Side-chain swaps in a minibinder against an acyltransferase

The target is an acyltransferase from Gammaproteobacteria.

Target sequence: MTAIFPDVPFLMRLRGALYTLFVPKNKCGKNFQVSSNVVIKGVEYLFVGNDVYIGPNCVILLRNSLVLQDEVMIAPNCVIADGNHGLSGGSYRYAKGNNGPIFIGKGSWIAANCVILHTTKIGESTVIGAGSVISGDFKSNSIYVSHKPKKL

Starting binder: DEEDEEFYAALLALIQVLSQINKDGNKSTFSLSDELAKRVRELLVEEFGFTPEQAQSIVKKAKERLQ

Here is the predicted structure of the unmutated complex.
């Protein structure tokens, strides 16, 4: 039975190792693990520490920089985008917008279905709760949660 | 045997990574340099236990799929 073979440790380490071949050695730690169906565009802007994990179905779009310090864990279905589109002649399609660095501190956990936008700094040992859409600064040693659903 | 589940999984992993490194919209400029291809084969053999023949075949098949 070959069920779920894309996400076994062997394959996650293999994907991580392959990505790091395209990143300068001084920007990569050891044991980078990348789950199945992950998209990383702009790998030259990626900095990973040791033992970083990226969960399945994440989409990472880089034009500035992304720093994932040691033991950062990105849960499934997250989007990380360090840039956006501007407006030119009534259209966003080809217009350049803002971009800015994204930094995620050591040991932090980005829970499932999060969107991390440009110009975001997350401190060490910090949780971003599932379903969050964030930018800006988040303190170390903290747990941030999204709004609870409303009962009708 | 030589193209078992691990071989096929490694091939798919390599295709995934290479397709994302390629510049958008220009297949004629995609190439895996001889130096980078050698580094990929060395990685597959030294860290992941493939034979040199398997590693060469994985790289060759990935290049064919991305053309």
């Amino acid at each position: 039975m070959t069920a779920i073979f894309p996400d076994v440790p062997f394959l996650m380490r293999l994907r991580g190792a392959l990505y790091t071949l395209f990143v300068p050695k001084n920007k990569c730690g050891k044991n980078f693990q990348v789950s199945s169906n992950v998209v990383i565009k702009g790998v030259e802007y990626l900095f990973v520490g040791n033992d970083v994990y990226i969960g399945p179905n994440c989409v990472i779009l880089l034009r500035n920089s992304l720093v994932l310090q040691d033991e950062v864990m990105i849960a499934p279905n997250c989007v990380i985008a360090d840039g956006n589109h501007g407006l030119s002649g009534g259209s966003y399609r080809y217009a350049k917008g803002n971009n800015g660095p994204i930094f995620i501190g050591k040991g932090s956990w980005i829970a499932a279905n999060c969107v991390i936008l440009h110009t975001t700094k997350i401190g060490e040992s910090t949780v971003i709760g599932a379903g969050s859409v964030i930018s800006g600064d988040f303190k170390s040693n903290s747990i941030y949660v999204s709004h609870k659903p409303k009962k009708l | 045997d030589e193209e078992d589940e691990e071989f096929y999984a490694a091939l798919l992993a390599l295709i995934q990574v290479l397709s994302q490194i390629n510049k958008d919209g220009n297949k004629s400029t995609f190439s895996l340099s001889d130096e980078l291809a050698k580094r990929v084969r060395e990685l597959l053999v030294e860290e992941f236990g493939f034979t040199p023949e398997q590693a060469q075949s994985i790289v060759k098949k990935a290049k064919e799929r991305l053309q």

Every structure and binding outcome here is computed; none is measured.

The first step makes the swaps L14I, L44Q and F48I, and predicted affinity moves sharply downward. In the starting binder, Phe48 lies against target Phe10, Arg13, Leu14 and Ala17. The variant cannot be placed reliably. Isoleucine may cover that patch poorly, though any of the swaps could be responsible. The starting design remains the current lead, on which each step builds until a variant beats it.

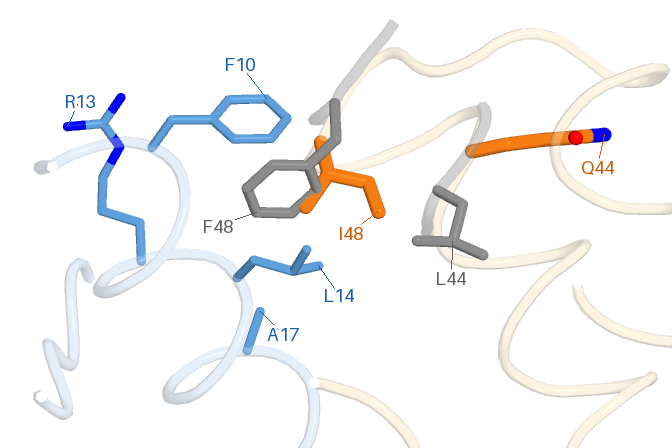
F48I and L44Q on the earlier pose, with old side chains gray, new ones orange, and target Phe10, Arg13, Leu14 and Ala17 blue. Here and below, any dashes link polar atoms that lie close in one sampled model; the text follows the consensus of the predictions, so the two can differ.

Combining E5Q, L14K and V17L gives a large loss of predicted affinity. The binder's Leu14 and Val17 both meet target Leu18 in the current lead. No dependable complex emerges, perhaps because lysine brings a charge into this greasy contact.

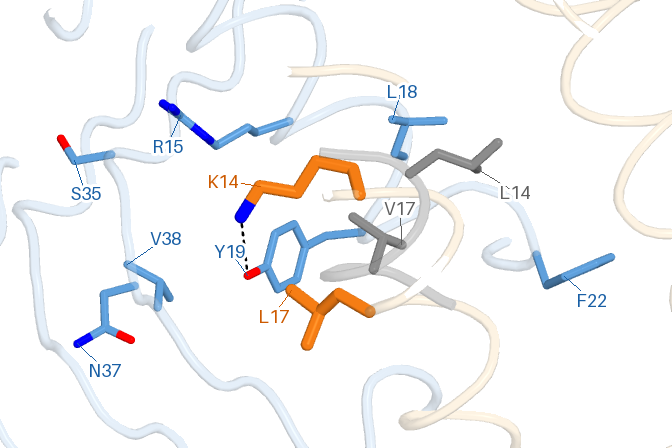
L14K and V17L near target Leu18, Tyr19 and Phe22.

D24Y with G25N leaves the design a much stronger predicted binder. Neither original residue holds a steady contact. Now binder Tyr24 rests against target Val39 and Lys41, while Asn25 hydrogen-bonds to the target backbone at Ile40, Gly42 and Val43. An amide both donates and accepts hydrogen bonds, which suits exposed backbone. Together these additions appear to outweigh hydrogen bonds lost at binder Gln16 and Gln20. Both swaps are carried forward.

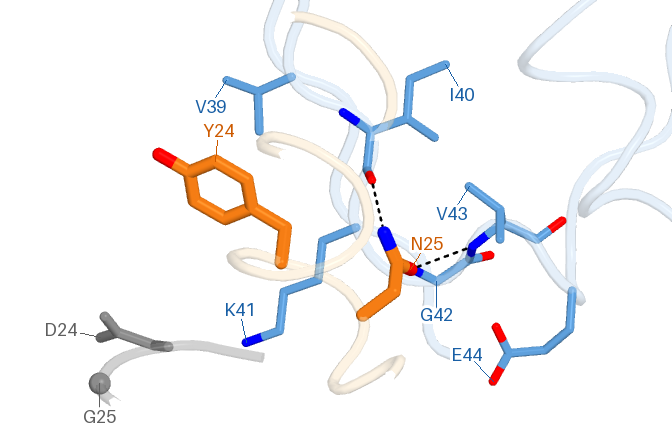
D24Y and G25N beside target Val39 through Glu44, with the old binder laid onto the new pose.

With A10S, L14V and S28P, the binder is predicted to hold tighter than the current lead. Its Val14 meets target Leu18 as leucine did, Ser10 only grazes the target, and loop position 28 still has no steady partner. The contacts do not explain the gain. All three swaps are kept.

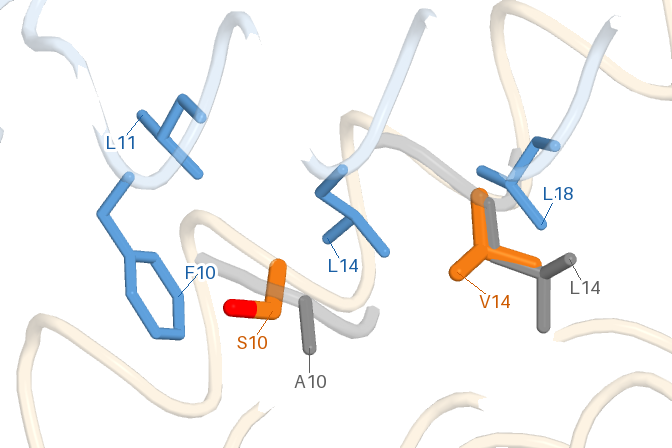
A10S and L14V near target Phe10, Leu11, Leu14 and Leu18.

For the A9I, Q20W and F48W variant, modelled binding strength shrinks greatly. In the current lead, Ala9 sits against target Leu11 and Phe48 already covers its patch. All three replacements are larger, so crowding may be why no credible binding arrangement appears.

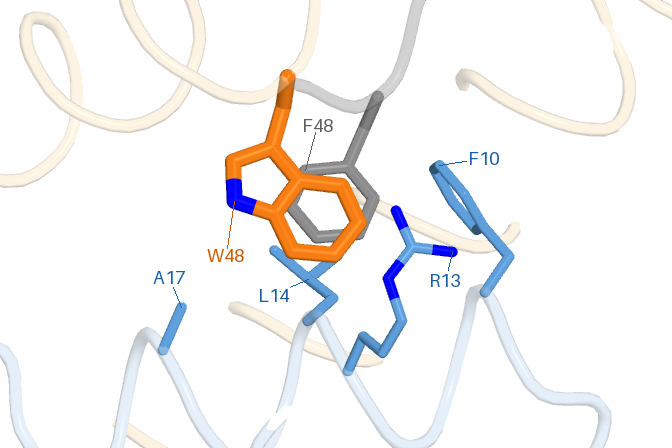
F48W beside target Phe10, Arg13, Leu14 and Ala17.

Under Q16E and F50W, predicted affinity hardly moves. Binder Gln16 only brushes target Arg15, whereas Glu16 forms a salt bridge with it and hydrogen-bonds to the backbone of target Asn37. However, binder Trp50 largely gives up the contact Phe50 makes with target Phe10. The effects may cancel, and neither swap is kept.

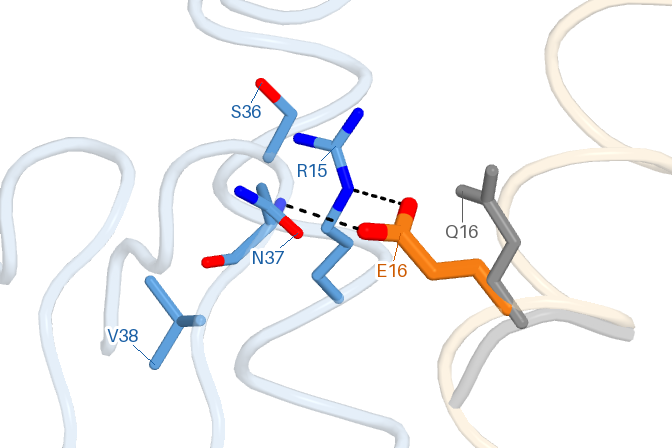
Q16E near target Arg15 and Asn37.

The step to E6R, T29I and F48Y brings a steep loss of computed affinity. Binder Arg6 still meets target Phe10, but positions 29 and 18 both lose target Phe22. Tyr48 gains hydrogen bonds to the target backbone while losing target Ala17. The new polar bonds seem not to repay the lost nonpolar contact.

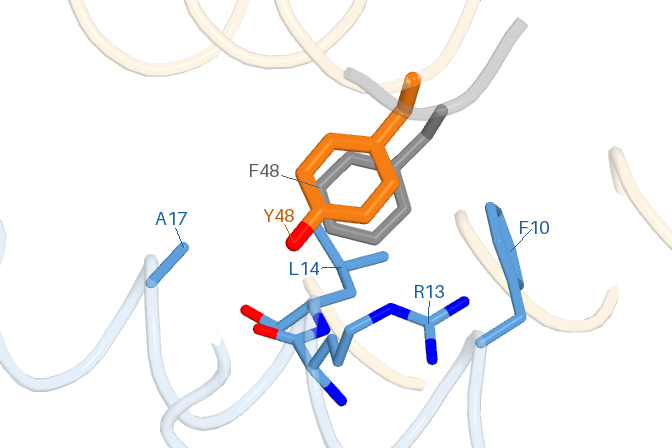
F48Y among target Phe10, Arg13, Leu14 and Ala17.

E5M, Q16W and N25M leave a far weaker binder in the prediction. Its Met5 reaches target Met1, and Trp16 adds contacts from target Asn37 to Val39. Yet the binder shifts, and Met25 loses all of asparagine's backbone hydrogen bonds. Methionine has no amide to replace them, which probably contributes.

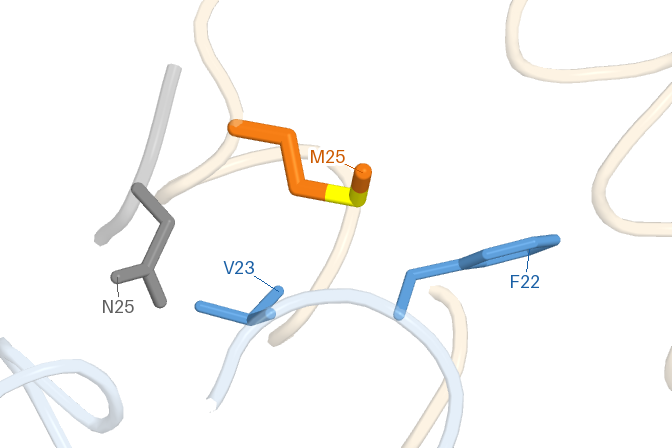
N25M with target Phe22 and Val23, the old binder overlaid on the new pose.

With L18F, Y24D and E47Y, binding is expected to be much looser than in the current lead, and the variant has no trustworthy placement. Binder Leu18 normally touches target Phe22, and Glu47 only skims target Ala17. Bulkier residues there may fit badly, while Asp24 removes the ring that covers target Val39 and Lys41.

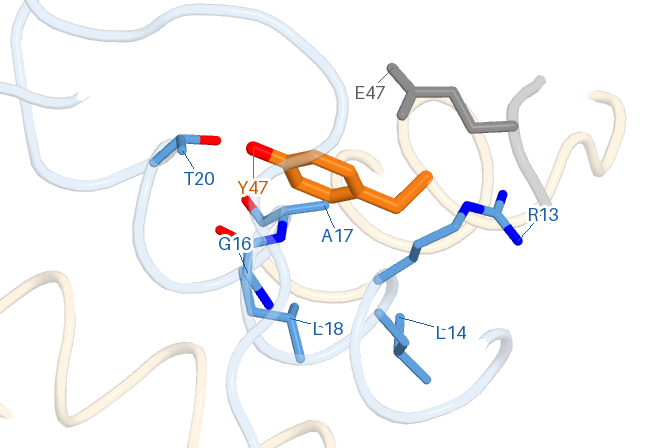
E47Y near target Arg13, Ala17 and Thr20, with the variant laid onto the earlier pose.

For Y24K with N25D, predicted binding strength falls steeply. Binder Lys24 trades tyrosine's contacts for a salt bridge to target Glu44, and Asp25 makes no lasting contact. Aspartate resembles asparagine in shape but cannot donate side-chain hydrogen bonds. As with methionine, the missing amide is a plausible cause, though neither swap is tested alone.

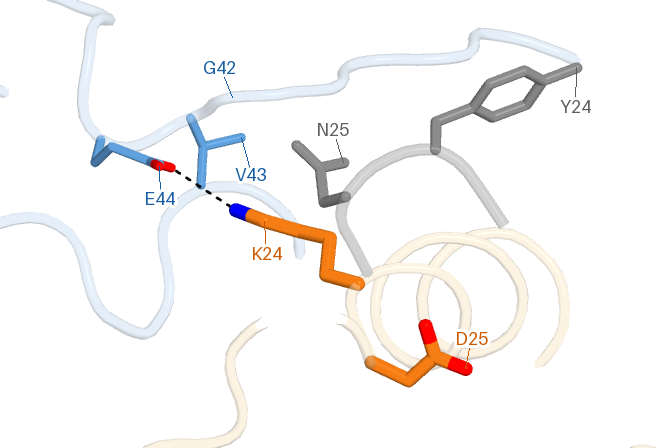
Y24K and N25D near target Gly42, Val43 and Glu44, with the old binder on the new pose.

Under A13W, R39F and V40W, computed affinity moves far downward. The current lead's Ala13, Arg39 and Val40 meet target Leu14, Leu21 and Leu18, respectively. The variant finds no convincing fit, suggesting that these sites cannot take three large rings at once.

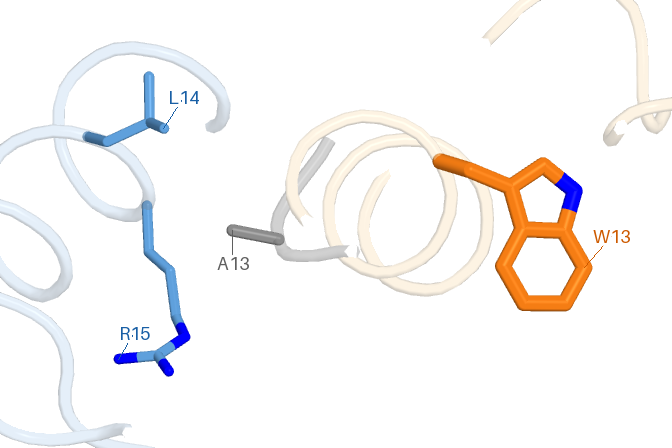
A13W beside target Leu14 and Arg15, with the variant overlaid on the earlier pose.

K27F, V40Y and L43M together yield a large predicted loss. Binder Phe27 engages target Phe22, Tyr40 extends from target Leu18 to Leu21 and Phe22, and Met43 keeps leucine's partners. Only binder Arg39's packing against target Leu21 disappears, so the contacts do not readily explain the drop.

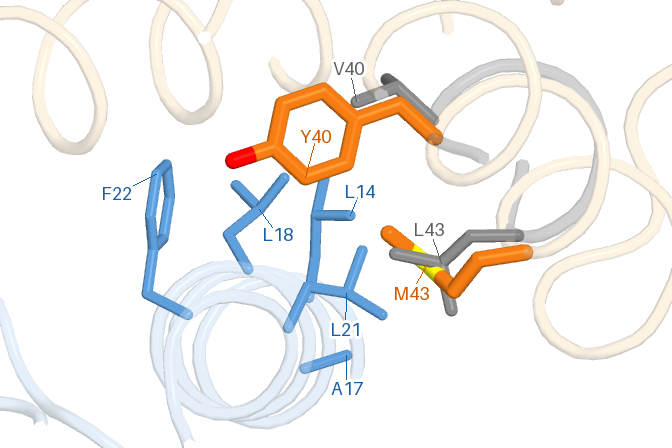
V40Y and L43M near target Ala17, Leu18, Leu21 and Phe22.

R39Y and L43F leave the design a much weaker modelled binder. Its Tyr39 stays against target Leu21 but lacks arginine's hydrogen bond to that backbone. Binder Phe43 and Val40 both lose target Leu18, as though the rings prop the second helix away.

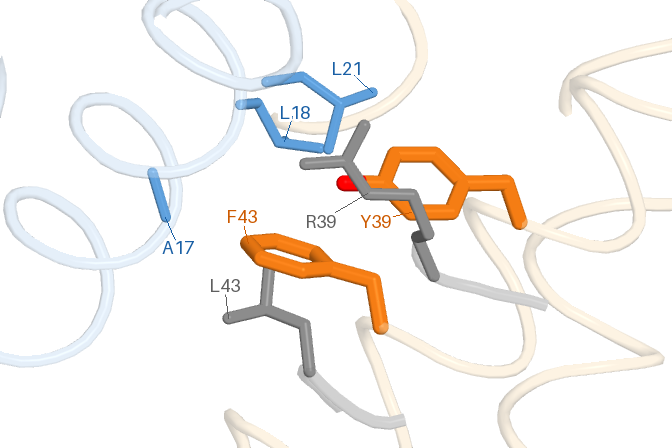
R39Y and L43F beside target Ala17, Leu18 and Leu21.

With L18Q and F48Y, the binder is predicted to be far looser than the current lead. Both swaps add polar groups to largely nonpolar contacts, at target Phe22 and around target Leu14, respectively. That mismatch may matter, but the modelled complex is too uncertain to show it.

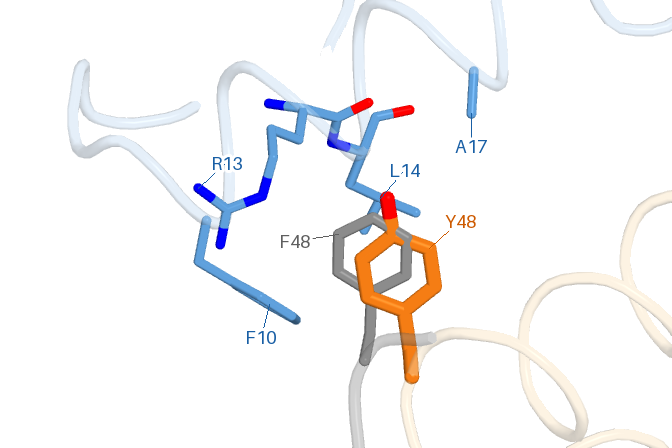
F48Y with target Phe10, Arg13, Leu14 and Ala17.

For the V14T and R39K variant, expected binding strength shrinks. Binder Thr14 still meets target Leu18, but brings a hydroxyl to a hydrocarbon surface. Lys39 loses arginine's backbone hydrogen bond, and although it reaches target Phe22, binder Leu18 and Ile21 release that ring. Either swap could carry the cost.

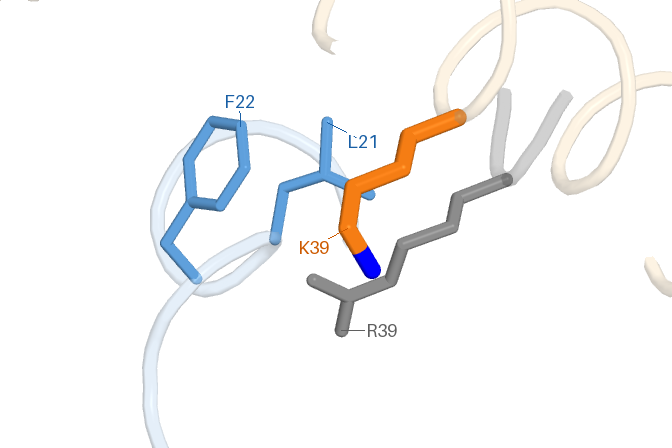
R39K near target Leu21 and Phe22.

Under L36F and E47K, predicted affinity moves downward. Binder Phe36 keeps target Phe22 and adds target Leu21, while Lys47 has no steady partner. Elsewhere, binder Leu18 loses target Phe22 and Asn25 no longer lies against target Val43. The larger ring may disturb neighbouring contacts.

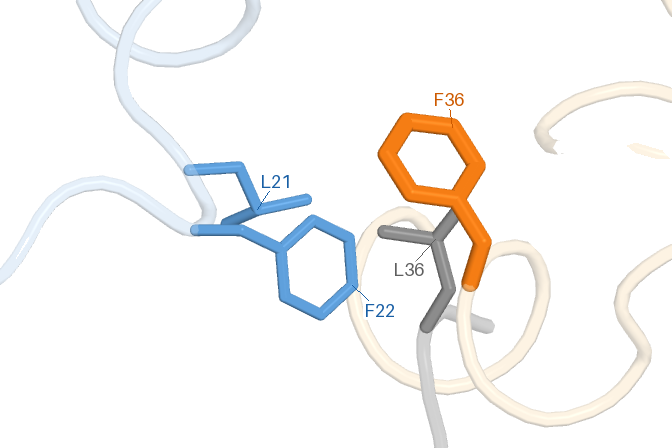
L36F beside target Leu21 and Phe22.

Combining A13V, L18M and I21L gives a gain in predicted affinity. Binder Val13 keeps target Leu14 and adds Arg15, while Met18 exchanges target Phe22 for Leu21. The binder's own Leu21 retains target Phe22 and Val43 but leaves Tyr19, against which binder Gln20 now settles. Binder Lys27 also picks up target Phe22. These modest nonpolar changes seem to refine the fit together, and all three are kept.

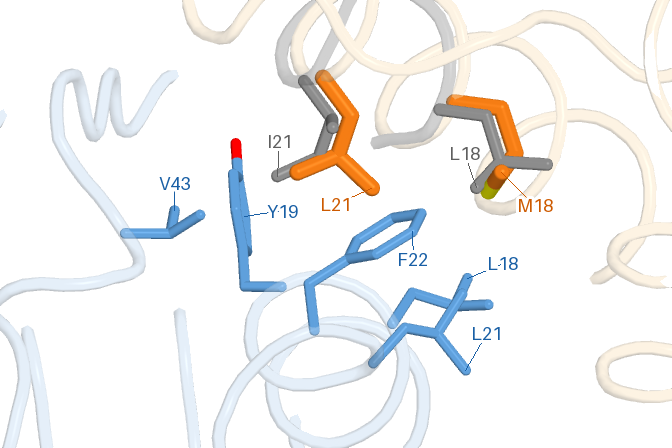
L18M and I21L among target Tyr19, Leu21, Phe22 and Val43.

V13L, Q20S and L43M leave a far weaker predicted binder, with no reliable bound position. In the current lead, Gln20 hydrogen-bonds to target Tyr19 and the backbone of Val38. Serine is probably too short to do both, and binder Leu13 may crowd target Leu14 and Arg15.

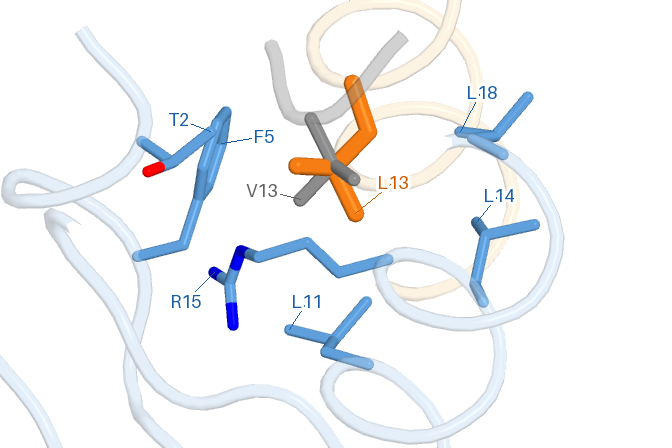
V13L near target Leu11, Leu14, Arg15 and Leu18.

With Q20I, V40E and F48W, binding is computed to be much looser than in the current lead. Binder Ile20 cannot make glutamine's hydrogen bonds, Glu40 puts a charge where valine meets target Leu18, and Trp48 enlarges a well-seated ring. Any of these could explain why the variant's placement is unresolved.

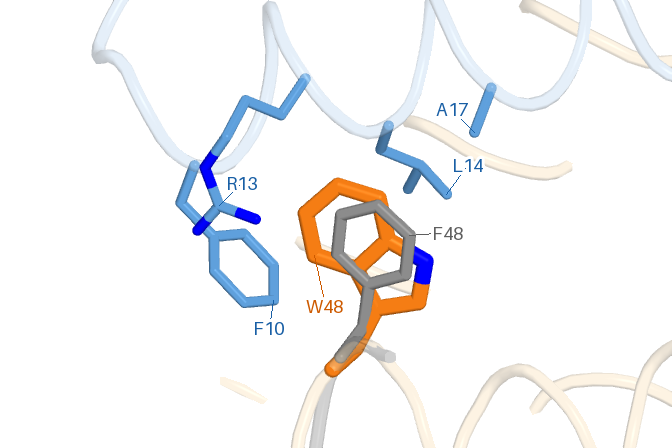
F48W on the earlier pose, near target Phe10, Arg13, Leu14 and Ala17.

The best design overall carries A10S, A13V, L14V, L18M, I21L, D24Y, G25N and S28P. It is predicted to bind far better than the starting design, and its interface is modelled with confidence.

Final binder: DEEDEEFYASLLVVIQVMSQLNKYNNKPTFSLSDELAKRVRELLVEEFGFTPEQAQSIVKKAKERLQ

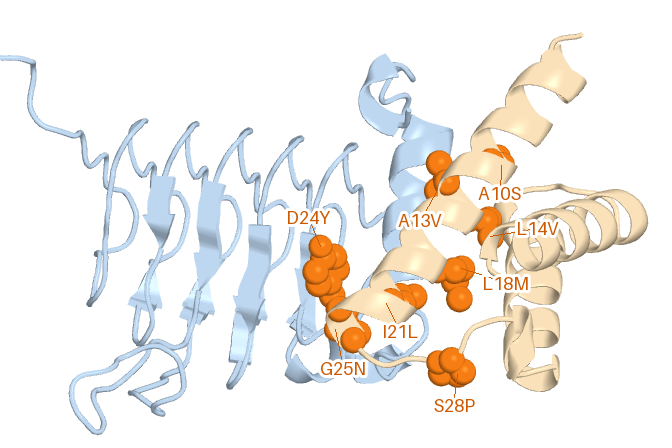
The final complex, with the target pale blue, the binder pale orange, and side chains that differ from the start as orange spheres.

Against this target, the predictions favor a closely fitted nonpolar face over target Phe10, Leu14, Ala17, Leu18, Leu21 and Phe22. The binder supplies it with small to medium side chains: Ala9, Val13, Val14, Val17, Met18 and Leu21 on the first helix, and Leu36, Val40 and Leu43 on the second. Its Phe48 and Phe50 add rings around target Phe10. Along target Val38 to Val43, the predictions favor an aromatic at binder position 24 and amides at 20 and 25 that hydrogen-bond to the backbone. Arginine remains the preferred residue at binder position 39.

The predictions disfavor variants that replace binder Phe48, Gln20 or Asn25, put charged or polar groups at positions 14, 18 or 40, or add bulky rings at 13, 36, 39, 40 or 43. Because the swaps come in groups, each single-position preference is an inference. Across them, new contacts tend to help predicted binding only when the nonpolar face and the backbone hydrogen bonds are largely preserved.